Side-chain swaps in an antibody against a DUF7674 protein

The target is a DUF7674 domain-containing protein from Desulfosporosinus acidiphilus: MNSFVVNLLKSHGNEELKNRIFSFYEGMATSDDDDIRNVLQVTLLEYLGDDKEILNTAYRYMGIYTKRQSDEIERFLGRK

The starting antibody Fv, numbered sequentially along each chain, is: VH: QVQLQQSGPELVRPGASVKMSCKASGYTFTYYEMHWVKQRPGQALEWIGMIYVGNGKTTLNQKFRGKATLNVDKSSNTAYMQLSSLTSEDSAVYYCARGGSPGFYWGQGTTLTVSS VL: DIQMTQSPASLSASVGETVTITCRASENIYYDLTWYQQKQGKSPQLLVYNADNLEEGVPSRFSGSGSGTQFSLKINSLQPEDFGGYFCQHDYDDPFTFGGGTKLEVK

The two are predicted to dock like this:
């Protein structure tokens, strides 16, 4: 999953797939279940910050709640 | 192309209610939040609230609790805002905006005039 | 609520000049600041997101900078189409408040 999303973000096109994936993340980010939000943050978002350019591209597709989760982990890791 | 087509201007009396619409096209409606913003001349814009269309989660600015109610109709790709107990302070241009990435994409605005 | 203080409220400049508009947040919003252009009678248009990322199709003479509580929008070599309104908004936490706006007018 992680390398797939990174490669997808590097690619041109596939806009519907990119948008669908990040809408799924937004559904997780708006959940009242702490475990679901933690899985989103640790498993699906954390690795995007390994490369600033990939993270910047990902921001174009994130919903507001997903972006909050991403920003939280980036601050925790000291990348912001 | 993200397009948000808002309903036409409204002229209403104090104490009434009004319901505005915002029809979305050019993107998958359920993927994003829809935001509502109030603009009065000479004042900063005010964020009213948002609804994540995918699951209906709604967040309102505390200033608009009891004033604004947000809804969506997924089958028609339309968001709605109802304003109640109208006063002259509610006279403004109201925007809907698709939120999320990378920022807001705005409708053309609906002018509301509250006049006795 | 986080308050956004934008300055100047009004600015006169000539074509070809470089101008800077600033926004100050009442608390740390990290990089969560967006800039919009609004021409009179028109809907706002996105210019810059996350403080310094230029929206696709926006001319490179626009640039954003800043973090924390201090942010700037810079317009190099003003063009006739750049005159109009500008405002910031934070997206750090709800309510997502706006700066008071800057009217950029031709001198």
């Amino acid at each position: 999953m992680n390398s797939f999303v990174v490669n997808l973000l590097k690619s041109h096109g596939n806009e519907e797939l990119k948008n669908r994936i990040f809408s799924f993340y937004e559904g997780m980010a708006t959940s009242d279940d702490d475990d679901i939000r933690n899985v989103l943050q640790v498993t699906l978002l954390e690795y995007l910050g390994d490369d600033k350019e990939i993270l910047n591209t990902a921001y174009r597709y994130m919903g507001i709640y997903t972006k909050r989760q991403s920003d939280e982990i980036e601050r925790f890791l000291g990348r912001k | 192309q993200v397009q948000l087509q808002q309903s036409g201007p409204e002229l209403v009396r104090p104490g009434a209610s009004v319901k505005m619409s915002c029809k979305a096209s050019g993107y998958t409606f359920t993927y994003y939040e829809m935001h509502w913003v109030k603009q009065r001349p000479g004042q900063a814009l005010e964020w009213i609230g948002m609804i994540y269309v995918g699951n209906g989660k709604t967040t309102l600015n505390q200033k608009f609790r009891g004033k604004a109610t947000l809804n969506v109709d997924k089958s028609s790709n339309t968001a709605y805002m109802q304003l109640s107990s109208l006063t002259s302070e509610d006279s403004a241009v109201y925007y809907c905006a698709r939120g999320g990435s990378p920022g807001f994409y705005w409708g053309q605005g609906t002018t509301l005039t509250v006049s006795s | 609520d986080i308050q956004m203080t934008q300055s100047p409220a009004s600015l006169s400049a000539s074509v070809g000049e470089t101008v800077t508009i600033t926004c100050r947040a009442s608390e740390n919003i990290y990089y969560d600041l967006t800039w919009y252009q609004q021409k009179q009678g028109k809907s706002p248009q996105l210019l810059v997101y996350n403080a310094d990322n230029l929206e696709e199709g926006v001319p490179s003479r626009f640039s954003g900078s800043g973090s924390g509580t201090q942010f700037s929008l810079k317009i190099n070599s003003l063009q006739p189409e750049d005159f109009g309104g500008y405002f910031c908004q934070h997206d750090y936490d709800d309510p997502f408040t706006f700066g008071g706006g800057t009217k950029l007018e031709v001198k």

Every structure and binding outcome here is a computed prediction, and none comes from measurement.

The first mutant carries heavy-chain Y52R. Tyr52, in CDR-H2, hydrogen-bonds to the backbone of target Ser23 and rests against Glu26 and Thr30. The swap is predicted to leave the antibody a far weaker binder than the starting design, which remains the reference, meaning the best design so far. No reliable pose emerges. Arginine might seem to suit target Glu26, but the ring's packing probably matters more.

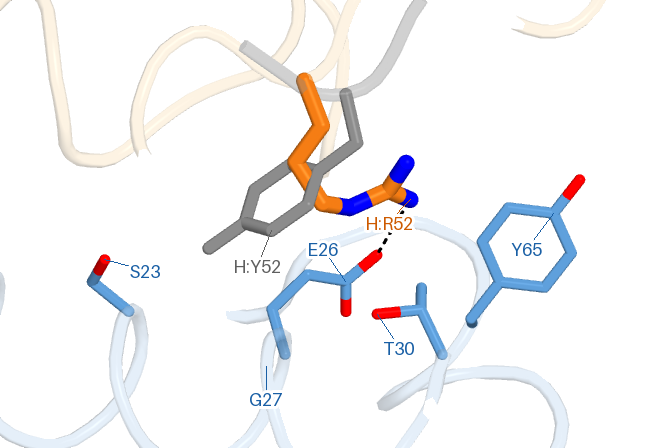
Heavy-chain Y52R, with the old side chain gray, the new one orange, and target residues including Ser23, Glu26 and Thr30 blue. These views use one predicted model apiece and draw its polar contacts as dashes; the description keeps to bonds found in a majority of the models.

The next mutant pairs light-chain Y30H and Y49R. Tyr30, in CDR-L1, lies against target Arg75, while framework Tyr49 grazes Arg60. Together the swaps may render the antibody far less potent in predicted binding. The pose is uncertain. Poorer packing on Arg75 and repulsion from Arg60 are both plausible, and cannot be separated.

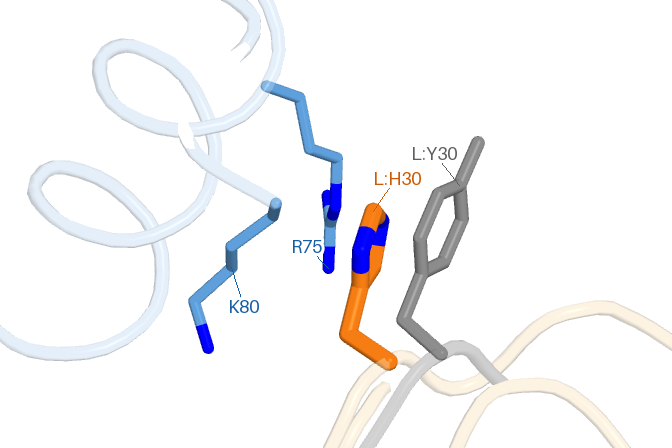
Light-chain Y30H, laid onto the reference pose, beside target Arg75 and Lys80.

Heavy-chain G100F comes with light-chain D32E. Gly100, in CDR-H3, brushes target Met62, Gly63 and Ile64; Asp32, in CDR-L1, forms a salt bridge with target Lys67 near the like-charged Asp71. Predicted binding deteriorates against the reference. With no dependable pose, we can only suspect that one or both larger side chains fit poorly.

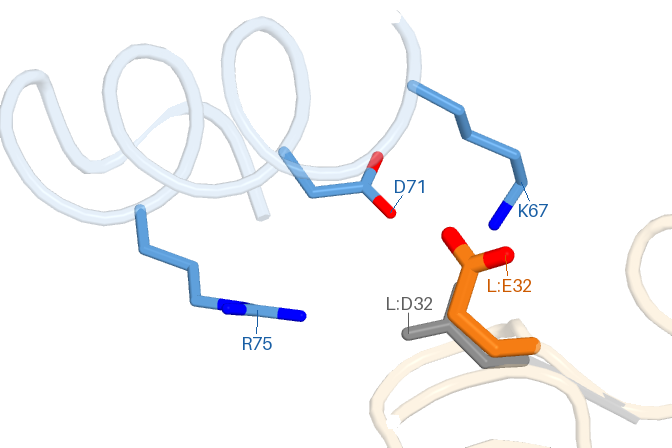
Light-chain D32E, overlaid on the reference pose, with target Lys67, Asp71 and Arg75.

Light-chain Y92E replaces a CDR-L3 tyrosine that leans on target Arg75. The swap is predicted to leave a far stronger binder, and this mutant becomes the reference. Glu92 forms a salt bridge with Arg75, suggesting that an opposite charge serves better here than a ring. Light-chain Asp91 and Asp94 also gain hydrogen bonds to target Arg68 and Tyr65, respectively, while the heavy chain loses packing on Thr30 and its own hydrogen bond to Tyr65.

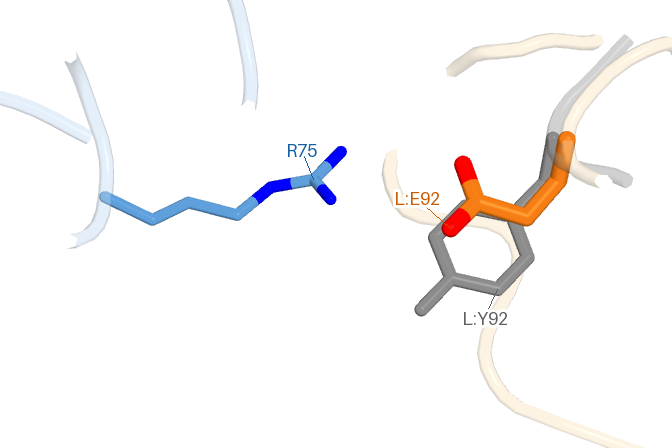
Light-chain Y92E beside target Arg75.

With Glu92 carried forward, light-chain N50W and F96W are tried together. Asn50, in CDR-L2, hydrogen-bonds to target Lys67, and Phe96, in CDR-L3, sits against Ile64. The pair may make the antibody much less potent in modelled binding. Trp50 contacts target Tyr59 and Lys67, and Trp96 contacts Ile64 and Tyr65, but several polar contacts disappear, including heavy-chain hydrogen bonds to target Thr30 and Arg60. Either bulky ring could be shifting the fit.

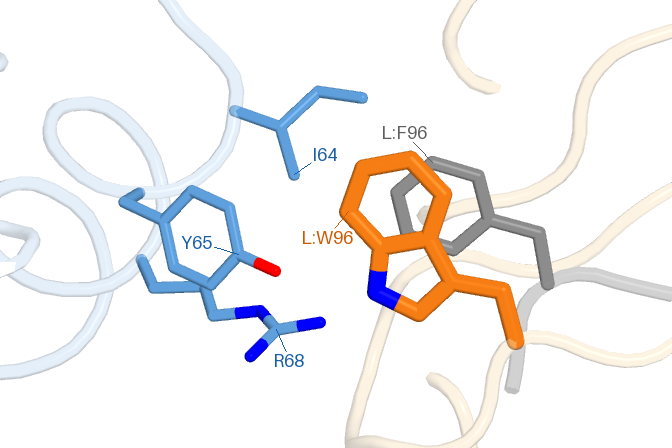
Light-chain F96W with target Ile64, Tyr65 and Arg68.

Heavy-chain E33F changes a CDR-H1 glutamate that touches target Glu26 despite their shared charge. Computed binding falls sharply from the reference, and the antibody cannot be placed with confidence. The contacts do not explain why, though the ring may be too bulky for this spot.

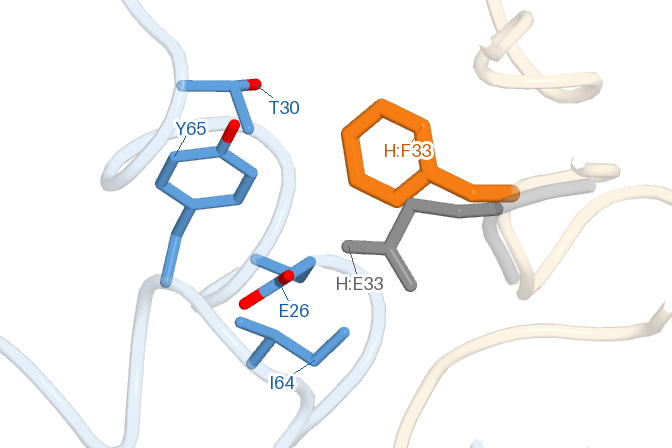
Heavy-chain E33F among target Glu26, Thr30, Ile64 and Tyr65.

Light-chain F96D alters the ring that meets target Ile64. The swap is expected to leave a much weaker binder. Asp96 makes no lasting contact with the target, probably because a short, charged side chain is a poor partner for nonpolar isoleucine.

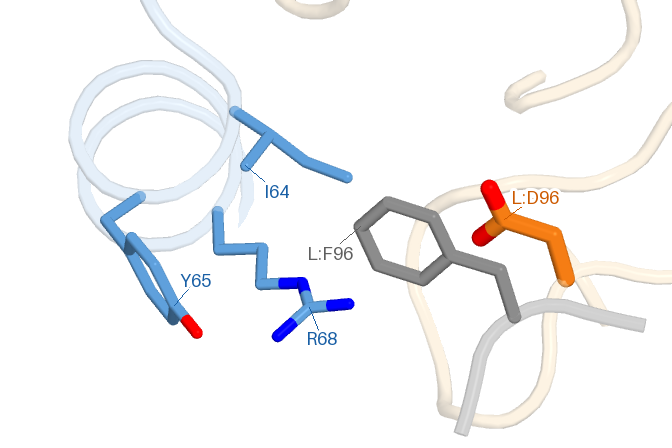
Light-chain F96D with target Ile64, Tyr65 and Arg68.

Heavy-chain Y31K replaces a CDR-H1 tyrosine that hydrogen-bonds to target Glu16 and lies along Asn19, Arg20 and Ser23. It may render the antibody far less potent in predicted binding, and no trustworthy pose results. Lysine could in principle pair with Glu16, but presumably cannot cover the helix as the ring does.

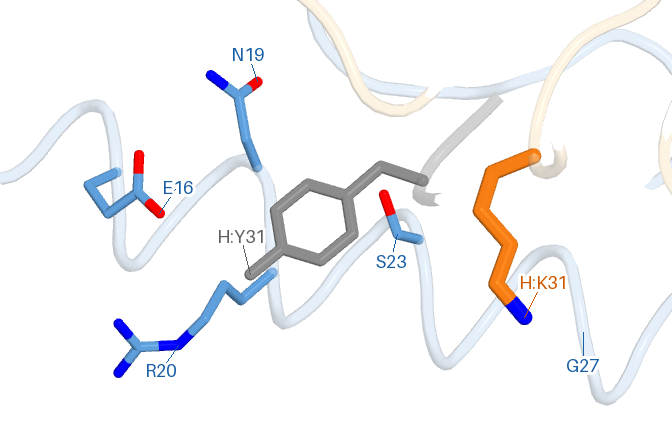
Heavy-chain Y31K near target Glu16, Asn19, Arg20 and Ser23.

Light-chain Y31E changes a CDR-L1 tyrosine that only skims target Lys80. Predicted binding holds about steady, and the reference keeps its tyrosine. Glu31 does form a salt bridge with Lys80, but that residue ends the target sequence, where mobility and exposure to water may make an ion pair worth little.

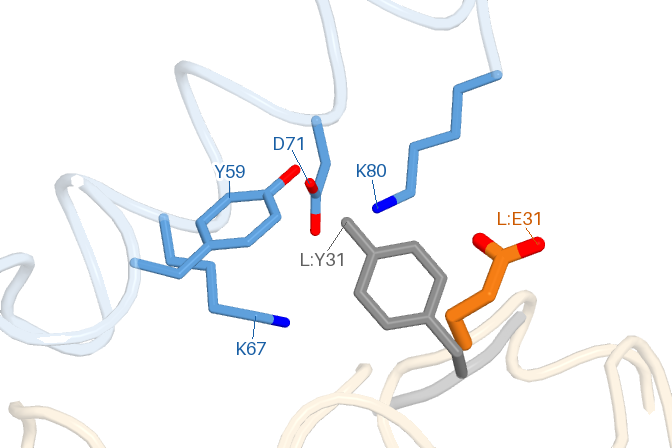
Light-chain Y31E with target Tyr59, Lys67, Asp71 and Lys80.

Light-chain Y30T exchanges the tyrosine lying against target Arg75. On its own, this swap is predicted to leave a far weaker binder. No clear pose is found. Threonine likely lacks the reach and flat face that let tyrosine stack against arginine.

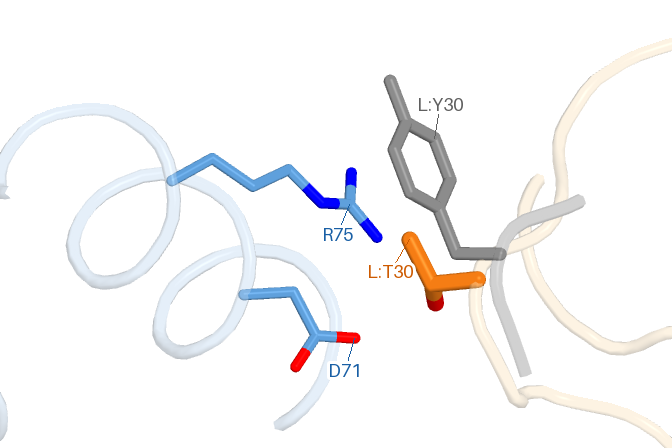
Light-chain Y30T, laid onto the reference pose, near target Asp71 and Arg75.

Heavy-chain S101I replaces a CDR-H3 serine that hydrogen-bonds to the backbone of target Arg60. The modelling suggests it may make the antibody less potent than the reference. Ile101 packs against target Tyr59 and Lys67 and makes a backbone-to-backbone hydrogen bond with Met62, while light-chain Asp91 loses its salt bridge to Lys67. The added packing apparently does not make up for a small hydroxyl that can bond to the target backbone.

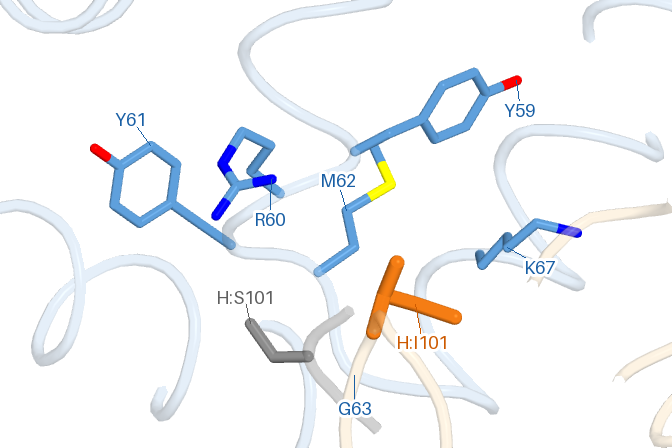
Heavy-chain S101I with target Tyr59, Arg60, Met62 and Lys67.

Heavy-chain Y31R returns to the tyrosine spanning target Glu16, Asn19, Arg20 and Ser23. Modelled binding deteriorates steeply, and the pose is unresolved. As with lysine, the likely costs are the missing ring and a positive charge near target Arg20.

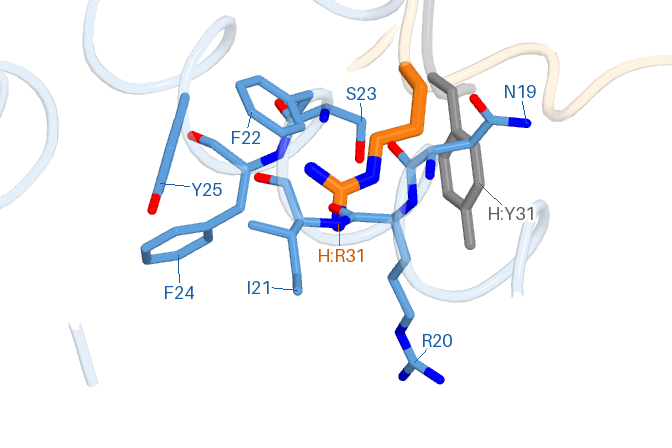
Heavy-chain Y31R, overlaid on the reference pose, with target Asn19, Arg20 and Ser23.

Light-chain Y31Q and D94H come together. Tyr31 grazes target Lys80, whereas Asp94, in CDR-L3, forms a salt bridge with Arg68 and both touches and hydrogen-bonds to Tyr65. The pair is predicted to leave a much weaker binder, with no reliable pose. Losing the charge beside Arg68 seems the likelier cause, although neither swap is tested alone.

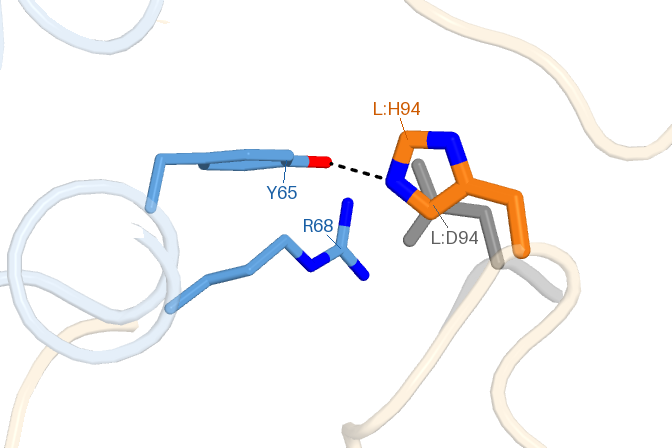
Light-chain D94H beside target Tyr65 and Arg68.

Heavy-chain N55A is combined with light-chain D32Q. Asn55, in CDR-H2, hydrogen-bonds to target Thr30, and in this reference Asp32 pairs with both target Lys67 and Arg75. The swaps may render the antibody far less potent in computed binding. Ala55 has no stable contact, Gln32 offers only a hydrogen bond to Lys67, and heavy-chain Ser101 lets go of target Arg60. The missing salt bridges probably matter, but either swap may contribute.

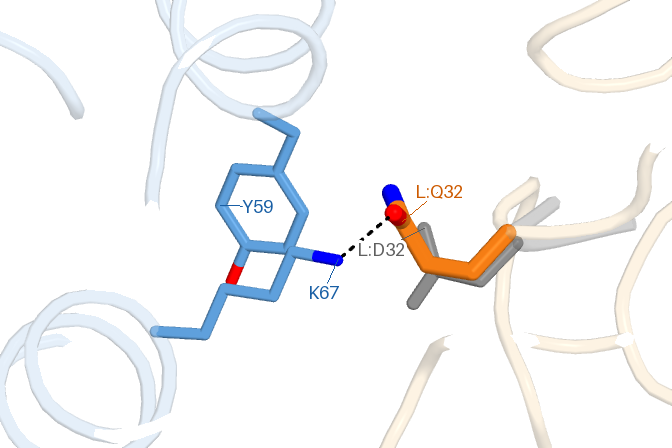
Light-chain D32Q, with the old binder laid onto the new pose, near target Tyr59 and Lys67.

Light-chain D32G changes that same partner of target Lys67 and Arg75 by itself. Predicted binding drops far below the reference. Gly32 scarcely reaches Lys67, which supports a need for the acidic side chain, though glycine may also loosen the loop.

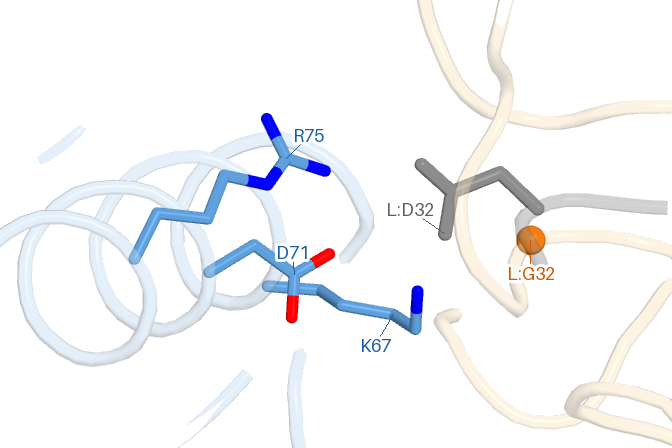
Light-chain D32G with target Lys67, Asp71 and Arg75.

Light-chain D91P and D94E both fall in CDR-L3. Asp91 touches target Ile64, pairs with Lys67 and has a backbone hydrogen bond to Arg68; Asp94 engages Tyr65 and Arg68. The swaps are expected to leave a far weaker binder. Pro91 merely brushes Ile64, and Glu94 keeps the Arg68 salt bridge without the Tyr65 contacts. Other contacts come and go across the interface, hinting at a shifted fit caused by proline's rigidity, glutamate's length or both.

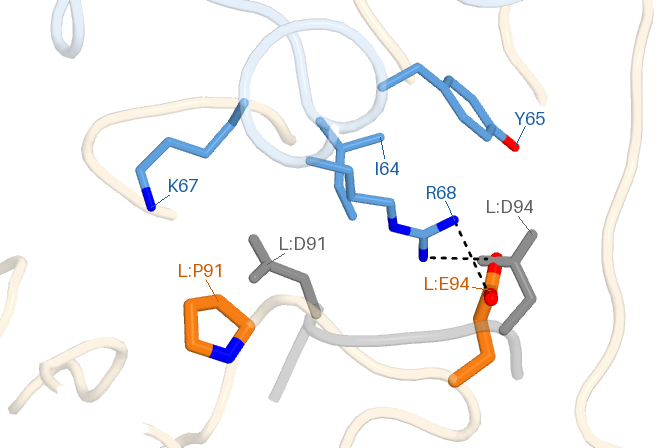
Light-chain D91P and D94E with target Ile64, Tyr65, Lys67 and Arg68.

Heavy-chain Y52F is paired with heavy-chain P102F. Tyr52 hydrogen-bonds to the backbone of target Ser23 and now rests on Glu26 and Gly27, while Pro102, in CDR-H3, skims Tyr59 and Arg60. The pair may render the antibody more potent in predicted binding, and this mutant becomes the reference. Phe52 keeps the packing without the hydrogen bond, and Phe102 lies against Tyr59 and Arg60. Heavy-chain Asn55, Lys57 and Ser101 gain contacts, while light-chain Asn50 and Asp91 lose their bonds to target Lys67. The new packing by Phe102 is a plausible reason for the gain, but neither swap is isolated.

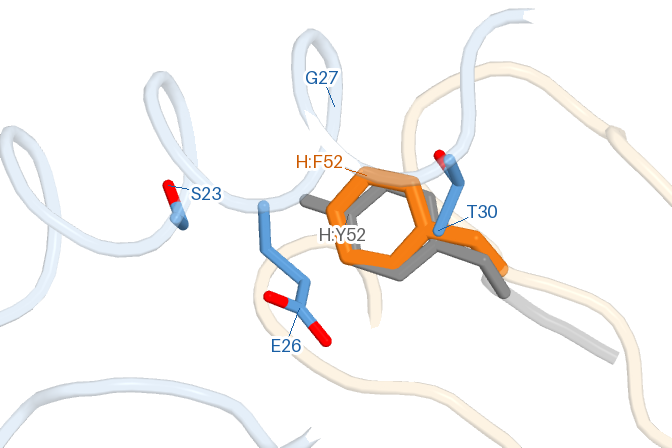
Heavy-chain Y52F with target Ser23, Glu26, Gly27 and Thr30.

The best design overall carries light-chain Y92E with heavy-chain Y52F and P102F, and is predicted to bind far better than the start: VH: QVQLQQSGPELVRPGASVKMSCKASGYTFTYYEMHWVKQRPGQALEWIGMIFVGNGKTTLNQKFRGKATLNVDKSSNTAYMQLSSLTSEDSAVYYCARGGSFGFYWGQGTTLTVSS VL: DIQMTQSPASLSASVGETVTITCRASENIYYDLTWYQQKQGKSPQLLVYNADNLEEGVPSRFSGSGSGTQFSLKINSLQPEDFGGYFCQHDEDDPFTFGGGTKLEVK

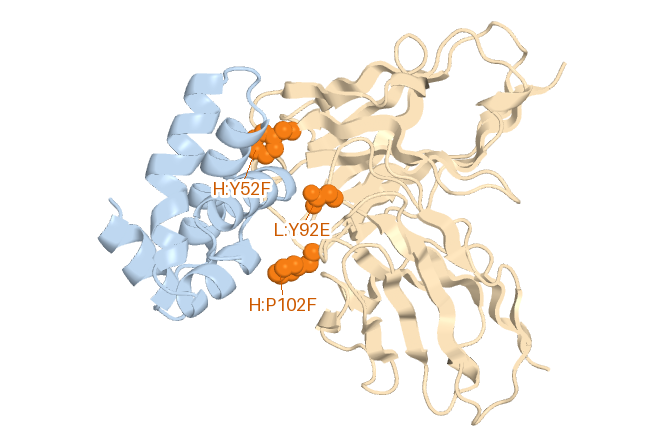
The whole final complex, with the target pale blue, the binder pale orange and side chains that differ from the start as orange spheres.

The predictions favor an acidic light-chain surface facing the target's basic Lys67, Arg68 and Arg75, supplied by Asp32, Asp94 and Glu92, respectively. Single swaps support positions 32 and 92, while the case for Asp94 rests on paired ones. A further salt bridge to target Lys80 brings no clear benefit.

They also favor aromatic rings at particular packing sites: heavy-chain Tyr31 along the target helix from Glu16 to Ser23, light-chain Tyr30 against target Arg75, and light-chain Phe96 near target Ile64. Heavy-chain Phe52 and Phe102 are favored as a pair, with a small polar Ser101 bonding to the target backbone.

The changes they disfavor are positive charges at heavy-chain 31 or 52, bulky nonpolar groups at heavy-chain 33 or 101, a small residue at light-chain 30, an acid at light-chain 96, and tryptophans at light-chain 50 and 96 together. A new contact is best judged alongside whatever the swap takes away.